# Antibody substitutions against a Veillonella HTH hxlR-type domain-containing protein

Target sequence: MSTETKSVKHKKEKPTPCPSTICPVSVTLEIISGKWKGIILYHLFSGNKRFSELKALIEGVTHRSLTLQLRELEEDGIITRTVFPVIPPHVEYALSPLGRTMEPIINAMYDWGVAYSKLDIKETQNSVSN

Starting antibody Fv, with VH and VL each numbered sequentially: VH: EVKLLESGPGLVQPSQTLSLTCTVSGFSLTDYDVSWVRQPPGKGLEWIAAIYEDGDEDYNSALKSRLSINRDTSKSQVFLKMNSLQTEDTAIYFCTRLELEDYEDYWGPGTMVTVSS VL: DIQMTQSPPSLSASLGDKVTITCQASQDIKIDLAWYQQKPGKAPRQLIRYASVLLLGTPSRFSGSGSGRDFSFSISNVASEDIASYYCLQYYGLFTFGAGTKLEIK

Co-folded model of the target and the binder:
Amino acid sequence: MSTETKSVKHKKEKPTPCPSTICPVSVTLEIISGKWKGIILYHLFSGNKRFSELKALIEGVTHRSLTLQLRELEEDGIITRTVFPVIPPHVEYALSPLGRTMEPIINAMYDWGVAYSKLDIKETQNSVSN
Amino acid sequence: EVKLLESGPGLVQPSQTLSLTCTVSGFSLTDYDVSWVRQPPGKGLEWIAAIYEDGDEDYNSALKSRLSINRDTSKSQVFLKMNSLQTEDTAIYFCTRLELEDYEDYWGPGTMVTVSS
Amino acid sequence: DIQMTQSPPSLSASLGDKVTITCQASQDIKIDLAWYQQKPGKAPRQLIRYASVLLLGTPSRFSGSGSGRDFSFSISNVASEDIASYYCLQYYGLFTFGAGTKLEIK
């Protein structure tokens, strides 16, 4: 165990211990679980999107995966689906008022991911080995 | 232009294996899901199987033990196999792209399969 | 699998009548229901999506309604070109068609 683990505690208020059966962090993780849910929410912060717009924005997502994860987000009350009876008809997905409150969480995930991606952990390990 | 076209043997005997081919054009199998739907003469439509963009599959639960679906993306072909044919499997078999969000729904003309000794 | 109960199995109508077809789902499918028309010897054609939204080319005398488990489809002012079989399709979990309703004109 390193002192780096203990130094992380310098930047925080006194944490409440997680309950052994229901940790609030676990609740949040379950809401955004799956490969695509965080990315879906990220793209919805800039405005409502049609299914095809989300599919185009999220490289590698399949129609089936996107459908299933949008449905789960809707069931959890994070997004809404609105039908527009235009020609051709379409559906738009939007953040619910509750879903919009997740923006700081998703932005923090994004910022952390950017910082982590700039680290050369694999290259450093390979250089030391060679 | 999106097109789907079914081909198959027409007449097969009970207990044999049915092999159907759907040839698609105007889209890539890696971009859209494809389903099979059958219709016995004078009866209703029955969805039976799908193969997805990523190659995963789903089947109607009542038929699952006898079905397999797969594809050759380089030839734009989807294949359906059904084992242990019975006379009740006599139907028109349709290949379809059931896209029910923003996309258009496309159907082949269907191919008749008769299971009879 | 999600079951769909469609009724009636057949209808006989006069020109200009209003007819109504119903579908009931075995579970909540939200609005993920489509209505199809199939003329003899042809592949089915989707008329309505999202339970109530007419697709391009669907005459305005067709309508759909419902959400959850109970859905209906109506044709007002029935015309001779409406002779067909009609099917609901749920697409919430895989796909399930209703048993169909054959419409005949007297």

Every structure and effect on binding described here comes from computation rather than experiment.

## Trial 1: VH Y to K at position 103, VL Y to E at position 50

VH Y103 rests against the target's F51, S52 and H63, and VL Y50 against its V83 and V91. Substituting both leaves predicted binding about the same, so the starting design remains the template, the one each trial modifies. The lysine only grazes S52, while the glutamate still reaches V91. Neither ring appears essential.

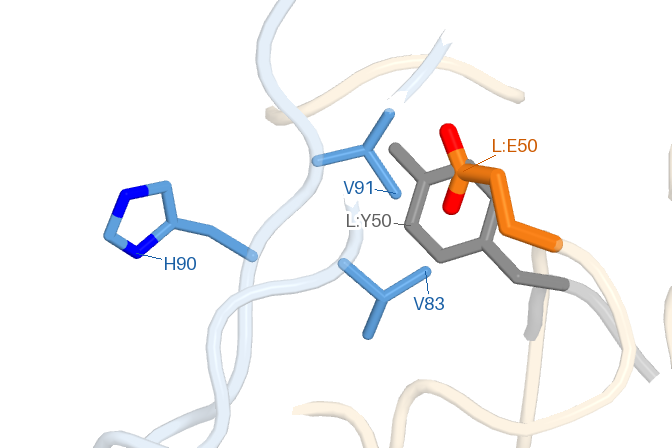
VL Y to E at position 50, with the old side chain gray, the new one orange, and target V83, H90 and V91 blue. Here and below, any dashes link polar atoms that lie close in one sampled model; the discussion ignores those that don't recur across predictions.

## Trial 2: VH Y to K at position 52, VH D to L at position 102

VH Y52 lies against target R64. VH D102 forms a salt bridge with target R50 and hydrogen bonds with S52 and the F51–S52 backbone. The variant is far less likely to bind, by the model, and has no reliable pose. Leucine cannot make those polar bonds, and lysine may repel R64; either could be responsible.

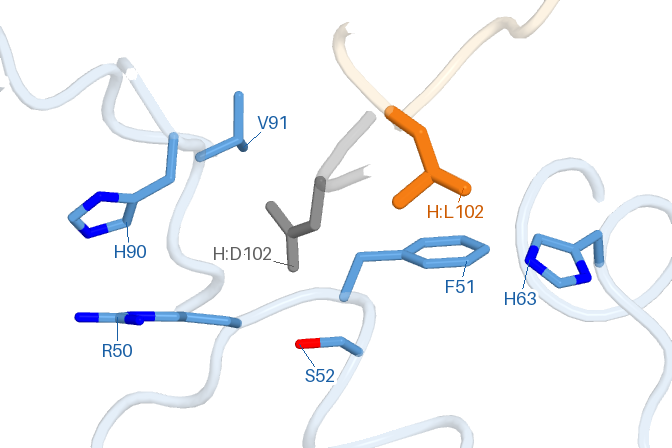
VH D to L at position 102, with target R50, F51 and S52.

## Trial 3: VL D to W at position 32, Y to N at position 50, V to T at position 53

VL D32 pairs with target R81, VL Y50 touches target V83 and V91, and VL V53 meets V83, P85 and P89. This combination is expected to be a weaker binder. Tryptophan finds target R71, E74 and E75, but asparagine only brushes R81 and threonine has no lasting contact. The gains probably cannot repay the lost salt bridge and hydrophobic packing.

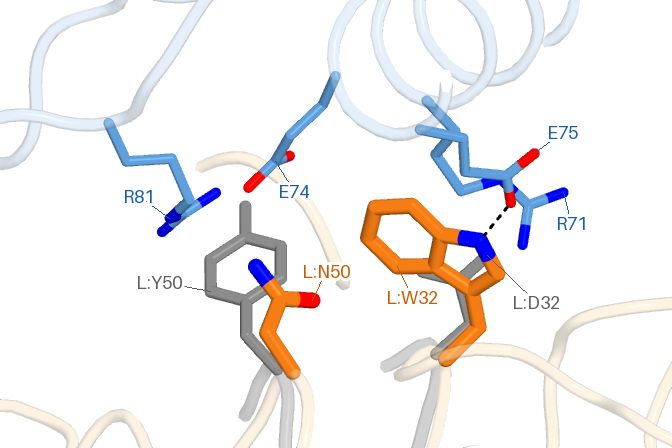
VL D to W at position 32 and Y to N at position 50, with target R71, E74, E75 and R81, the old binder overlaid on the new pose.

## Trial 4: VH E to D at position 53, E to D at position 99, E to Q at position 101

VH E53 pairs with target K55 and touches T62 and H63. VH E99 hydrogen-bonds to H63, while VH E101 contacts target F51, R81 and Y93. Predicted binding hardly moves. The salt bridges to K55 and R81 disappear, but the other contacts survive, suggesting these bridges are dispensable.

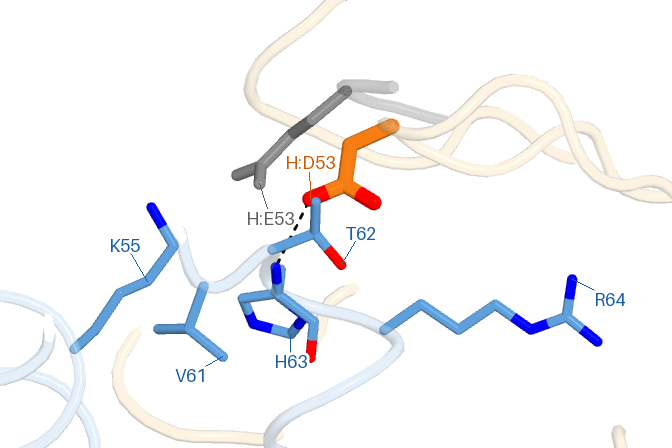
VH E to D at position 53, with target K55, T62 and H63.

## Trial 5: VH E to Q at position 101, VL Y to R at position 92

VH E101 again contacts target F51, R81 and Y93. VL Y92 leans on target R71 and hydrogen-bonds to E75. Together, the substitutions are predicted to strengthen binding, and the variant becomes the template. Glutamine keeps F51 and Y93, while arginine forms a salt bridge with E75, despite the like charges of R71 and R81 nearby. That bridge plausibly helps, though neither substitution is tested alone.

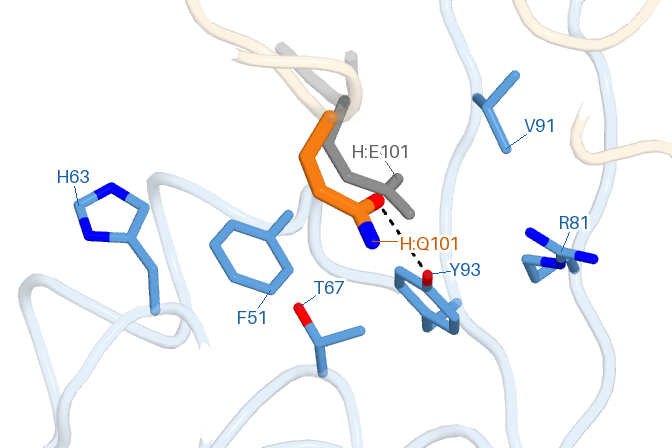
VH E to Q at position 101, with target F51, R81 and Y93.

## Trial 6: VH Y to H at position 52, VH Y to D at position 103

VH Y52 contacts target R64, and VH Y103 covers target F51, S52 and H63. The variant is about as likely to bind, by the model, and the template stays. Histidine preserves the R64 contact, perhaps because it too is a flat ring. Aspartate makes no stable contact, and VH D102 loses its bridge to target R50, at surprisingly little net cost.

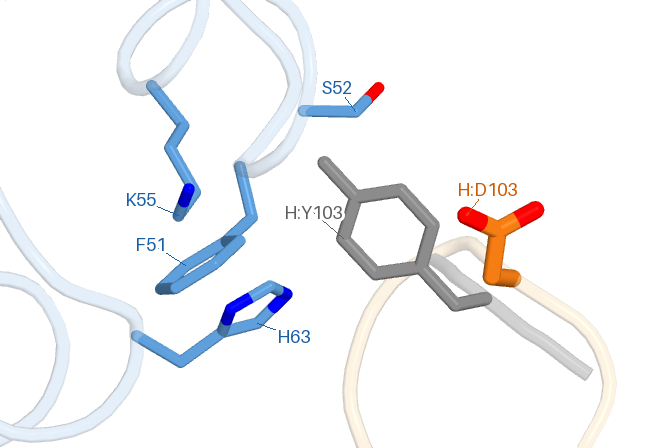
VH Y to D at position 103, with target F51, S52 and H63.

## Trial 7: VH Y to W at position 103, VL Y to R at position 50, VL V to T at position 53

In the template, VH Y103 touches target F51, S52 and H63, VL Y50 touches V91, and VL V53 touches V83 and P89. These substitutions are predicted to destabilize the complex severely. With no dependable pose, the cause is uncertain: tryptophan may be too bulky, or arginine and threonine may suit the hydrophobic patch poorly.

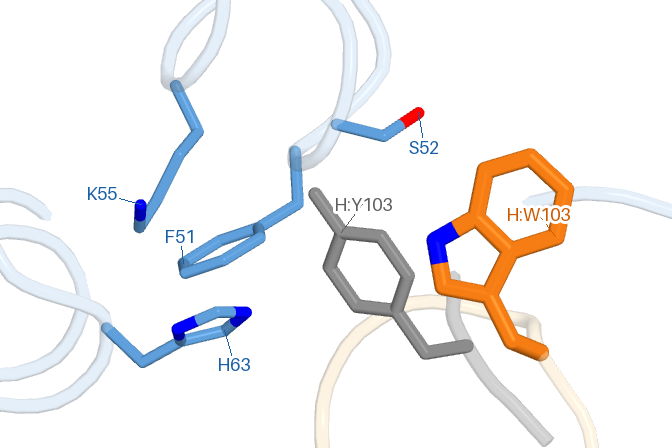
VH Y to W at position 103, with target F51, S52 and H63, the variant overlaid on the earlier design's pose.

## Trial 8: VH D to N at position 56, VL D to Q at position 32

VH D56 and VL D32 form salt bridges with target R64 and R81, respectively. Replacing both yields what is expected to be a much weaker binder, and no trustworthy pose emerges. Amides can hydrogen-bond but carry no charge, so at least one of these charge pairs probably matters.

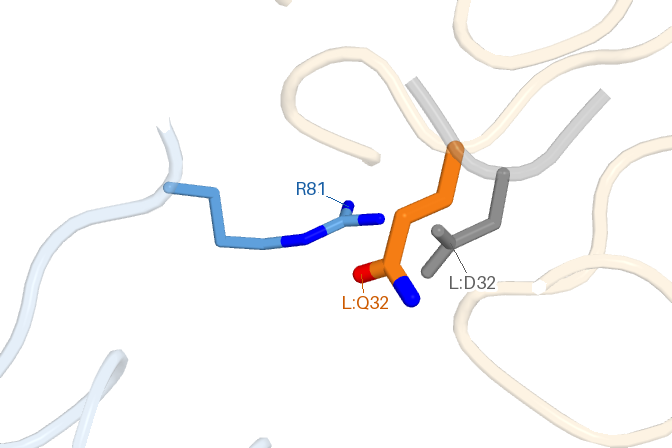
VL D to Q at position 32, with target R81.

## Trial 9: VL V to G at position 53, VL L to E at position 55

VL V53 sits against target V83 and P89, while VL L55 has no consistent contact. The pair is predicted to stabilize the complex and is carried into the template. Both new residues merely skim the target, but VL R49 now meets target P89 and VL L54 meets I87. Glycine's small size and flexibility may let its neighbors settle closer, although the glutamate could also contribute.

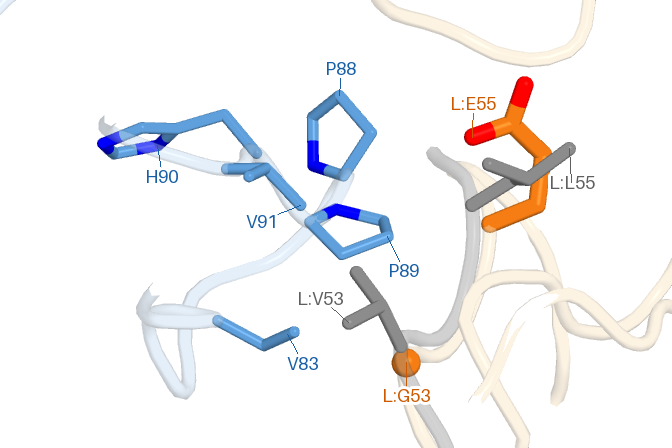
VL V to G at position 53 and L to E at position 55, with target V83, P88 and P89.

## Trial 10: VH E to D at position 53, VL S to I at position 52

VH E53 contacts target K55, T62 and H63; VL S52 has no regular partner. Predicted binding is essentially unchanged, and so is the template. Aspartate gives up K55 but adds a hydrogen bond to the target R64 backbone. Isoleucine reaches target V83 as VL I31 leaves it, so gains and losses may cancel.

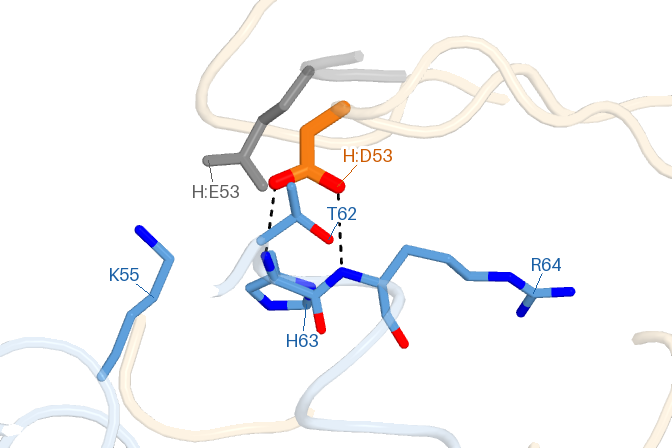
VH E to D at position 53, with target K55, T62, H63 and R64.

## Trial 11: VH E to D at position 53, VH L to F at position 100, VL S to I at position 52

The previous pair returns, joined by a substitution at VH L100, which has no persistent target contact. This variant is more likely to bind, by the model, and all three substitutions enter the template. Comparison with trial 10 points to the phenylalanine, yet it has no persistent contact either. VL R92 gains a salt bridge with target E74, so the effect may be indirect, perhaps through loop shape.

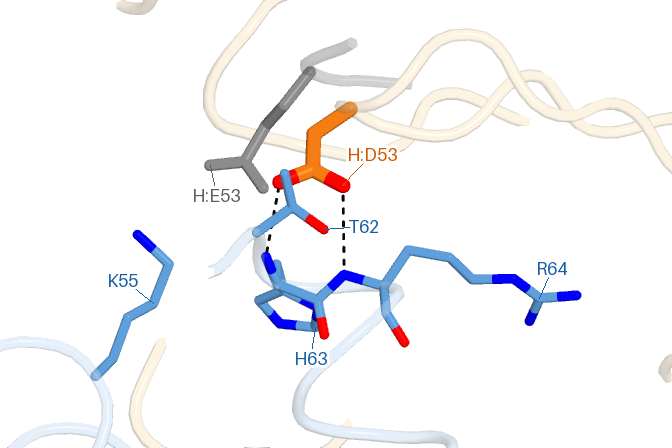
VH E to D at position 53, beside target K55, T62, H63 and R64.

## Trial 12: VH D to E at position 33, VH D to E at position 102

VH D33 grazes target H63, and VH D102 holds target R50, F51 and S52. Lengthening both has little predicted effect on binding. VH E102 keeps the same bonds, suggesting that the acidic group matters more than its reach. VH E33 makes no lasting contact, and VH Y103 loses its packing.

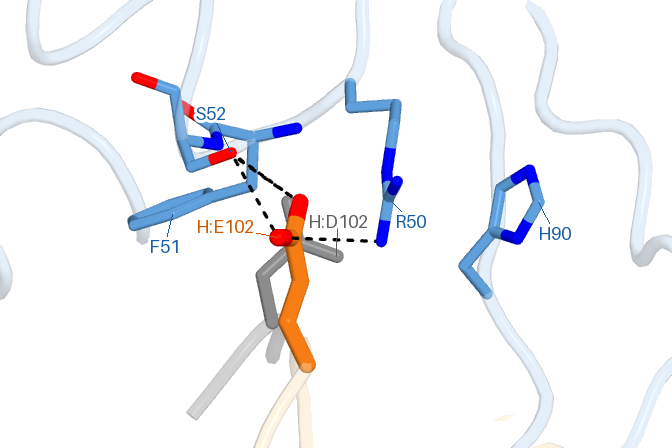
VH D to E at position 102, with target R50, F51 and S52.

## Trial 13: VH D to E at position 102, VH Y to E at position 103

VH D102 bonds to target R50, F51 and S52, and VH Y103 lies against F51, S52 and H63. The variant is expected to bind about as well as the template, which stays. VH E102 retains the polar bonds while VH E103 loses contact, further evidence that the tyrosine contributes little.

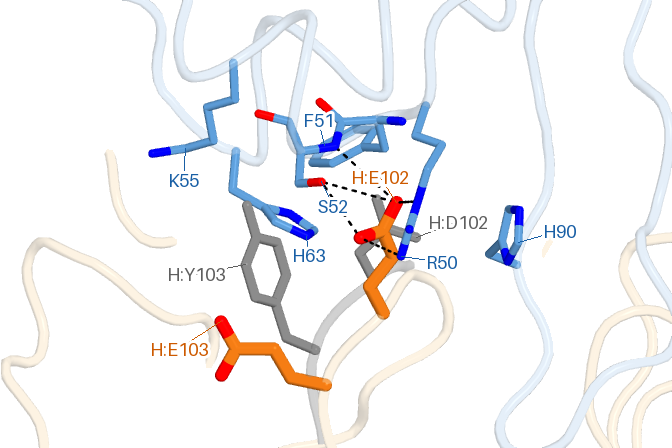
VH D to E at position 102 and Y to E at position 103, with target R50, F51, S52 and H63.

## Trial 14: VH D to S at position 33, VL G to Y at position 53

VH D33 and VL G53 lightly touch target H63 and P89, respectively. The substitutions are predicted to weaken binding sharply. Serine has no stable contact. Tyrosine reaches target V83, P85 and P89, but VL Y50, I52 and L54 lose their contacts with target H90, V83 and I87, respectively. The ring may crowd out its neighbors, though the lost VH charge could matter too.

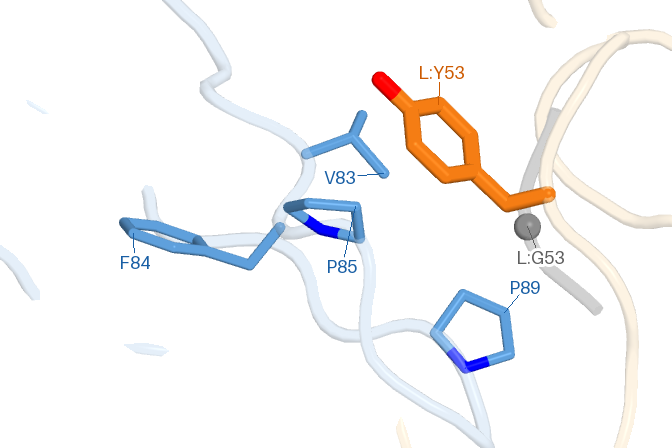
VL G to Y at position 53, with target V83, P85 and P89.

## Trial 15: VH Q to G at position 101, VL G to N at position 53, VL R to S at position 92

VH Q101 touches target F51, VL G53 skims P89, and VL R92 lies along R71 while pairing with E74 and E75. A much weaker binder is expected. Glycine loses F51, and serine keeps only a backbone hydrogen bond to R71. Asparagine contacts P89 and the target F84 backbone, which apparently cannot offset the lost packing and salt bridges.

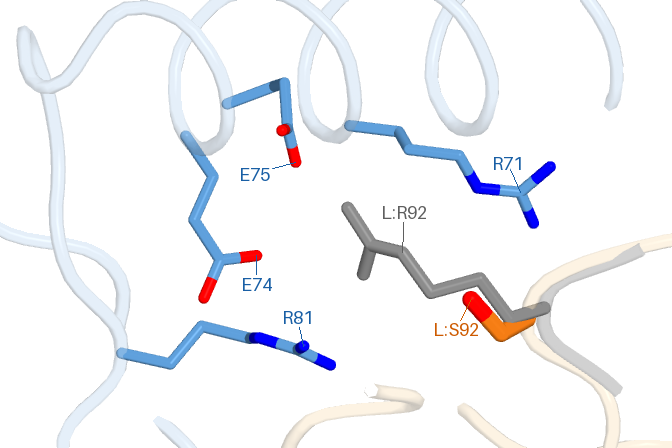
VL R to S at position 92, with target R71, E74 and E75.

## Trial 16: VH Y to N at position 52, VH Y to H at position 103

VH Y52 rests on target R64, and VH Y103 on target F51, S52 and H63. Here the variant is less likely to bind, by the model. Asparagine still touches R64, while histidine makes no sustained contact. Since position 103 has lost its contacts before without a net penalty, the missing ring at position 52 is the likelier cause.

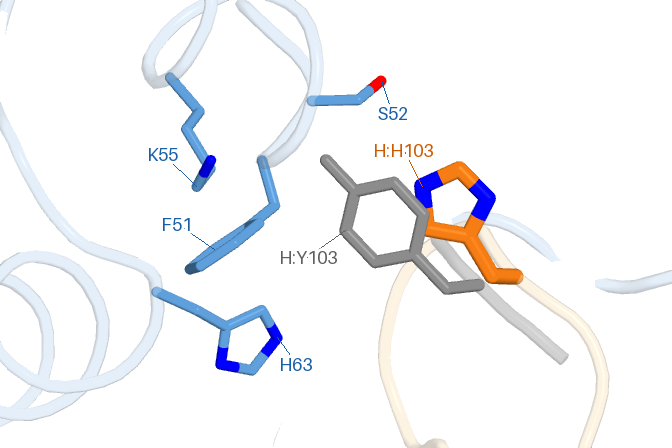
VH Y to H at position 103, with target F51, S52 and H63.

## The final design

The best design comes from trial 11 and is predicted, with a confidently modelled interface, to bind far more strongly than the start. It carries VH D53, F100 and Q101, and VL I52, G53, E55 and R92.

Final sequence: VH: EVKLLESGPGLVQPSQTLSLTCTVSGFSLTDYDVSWVRQPPGKGLEWIAAIYDDGDEDYNSALKSRLSINRDTSKSQVFLKMNSLQTEDTAIYFCTRLEFQDYEDYWGPGTMVTVSS VL: DIQMTQSPPSLSASLGDKVTITCQASQDIKIDLAWYQQKPGKAPRQLIRYAIGLELGTPSRFSGSGSGRDFSFSISNVASEDIASYYCLQYRGLFTFGAGTKLEIK

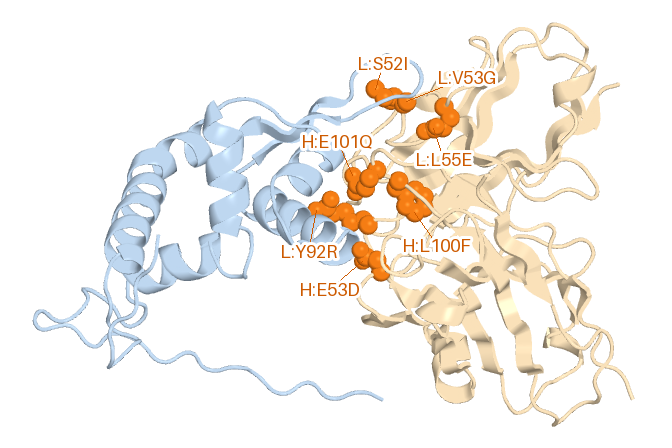
The final complex, with the target pale blue, the binder pale orange, and side chains that differ from the start as orange spheres.

## What this target wants

The predictions favor acids facing the target's arginines: VH D56 and D58 at R64, D or E at VH 102 for R50 and the F51–S52 backbone, and VL D32 at R81. The target's E74 and E75 suit a long, positive side chain such as VL R92.

They also favor a ring at VH 52 against target R64, and VH Q101 against F51. VL Y50, I52 and L54 supply hydrophobic packing along the target's V83–V91 stretch, with glycine at VL 53 apparently leaving them room. Phenylalanine at VH 100 seems to help indirectly, while VH 103 tolerates K, D or E.

The models argue against removing the acids at VH 56, VH 102 and VL 32, shortening VL 92, or putting a bulky residue at VL 53. Each of these warnings rests on combined substitutions, so the individual costs remain uncertain.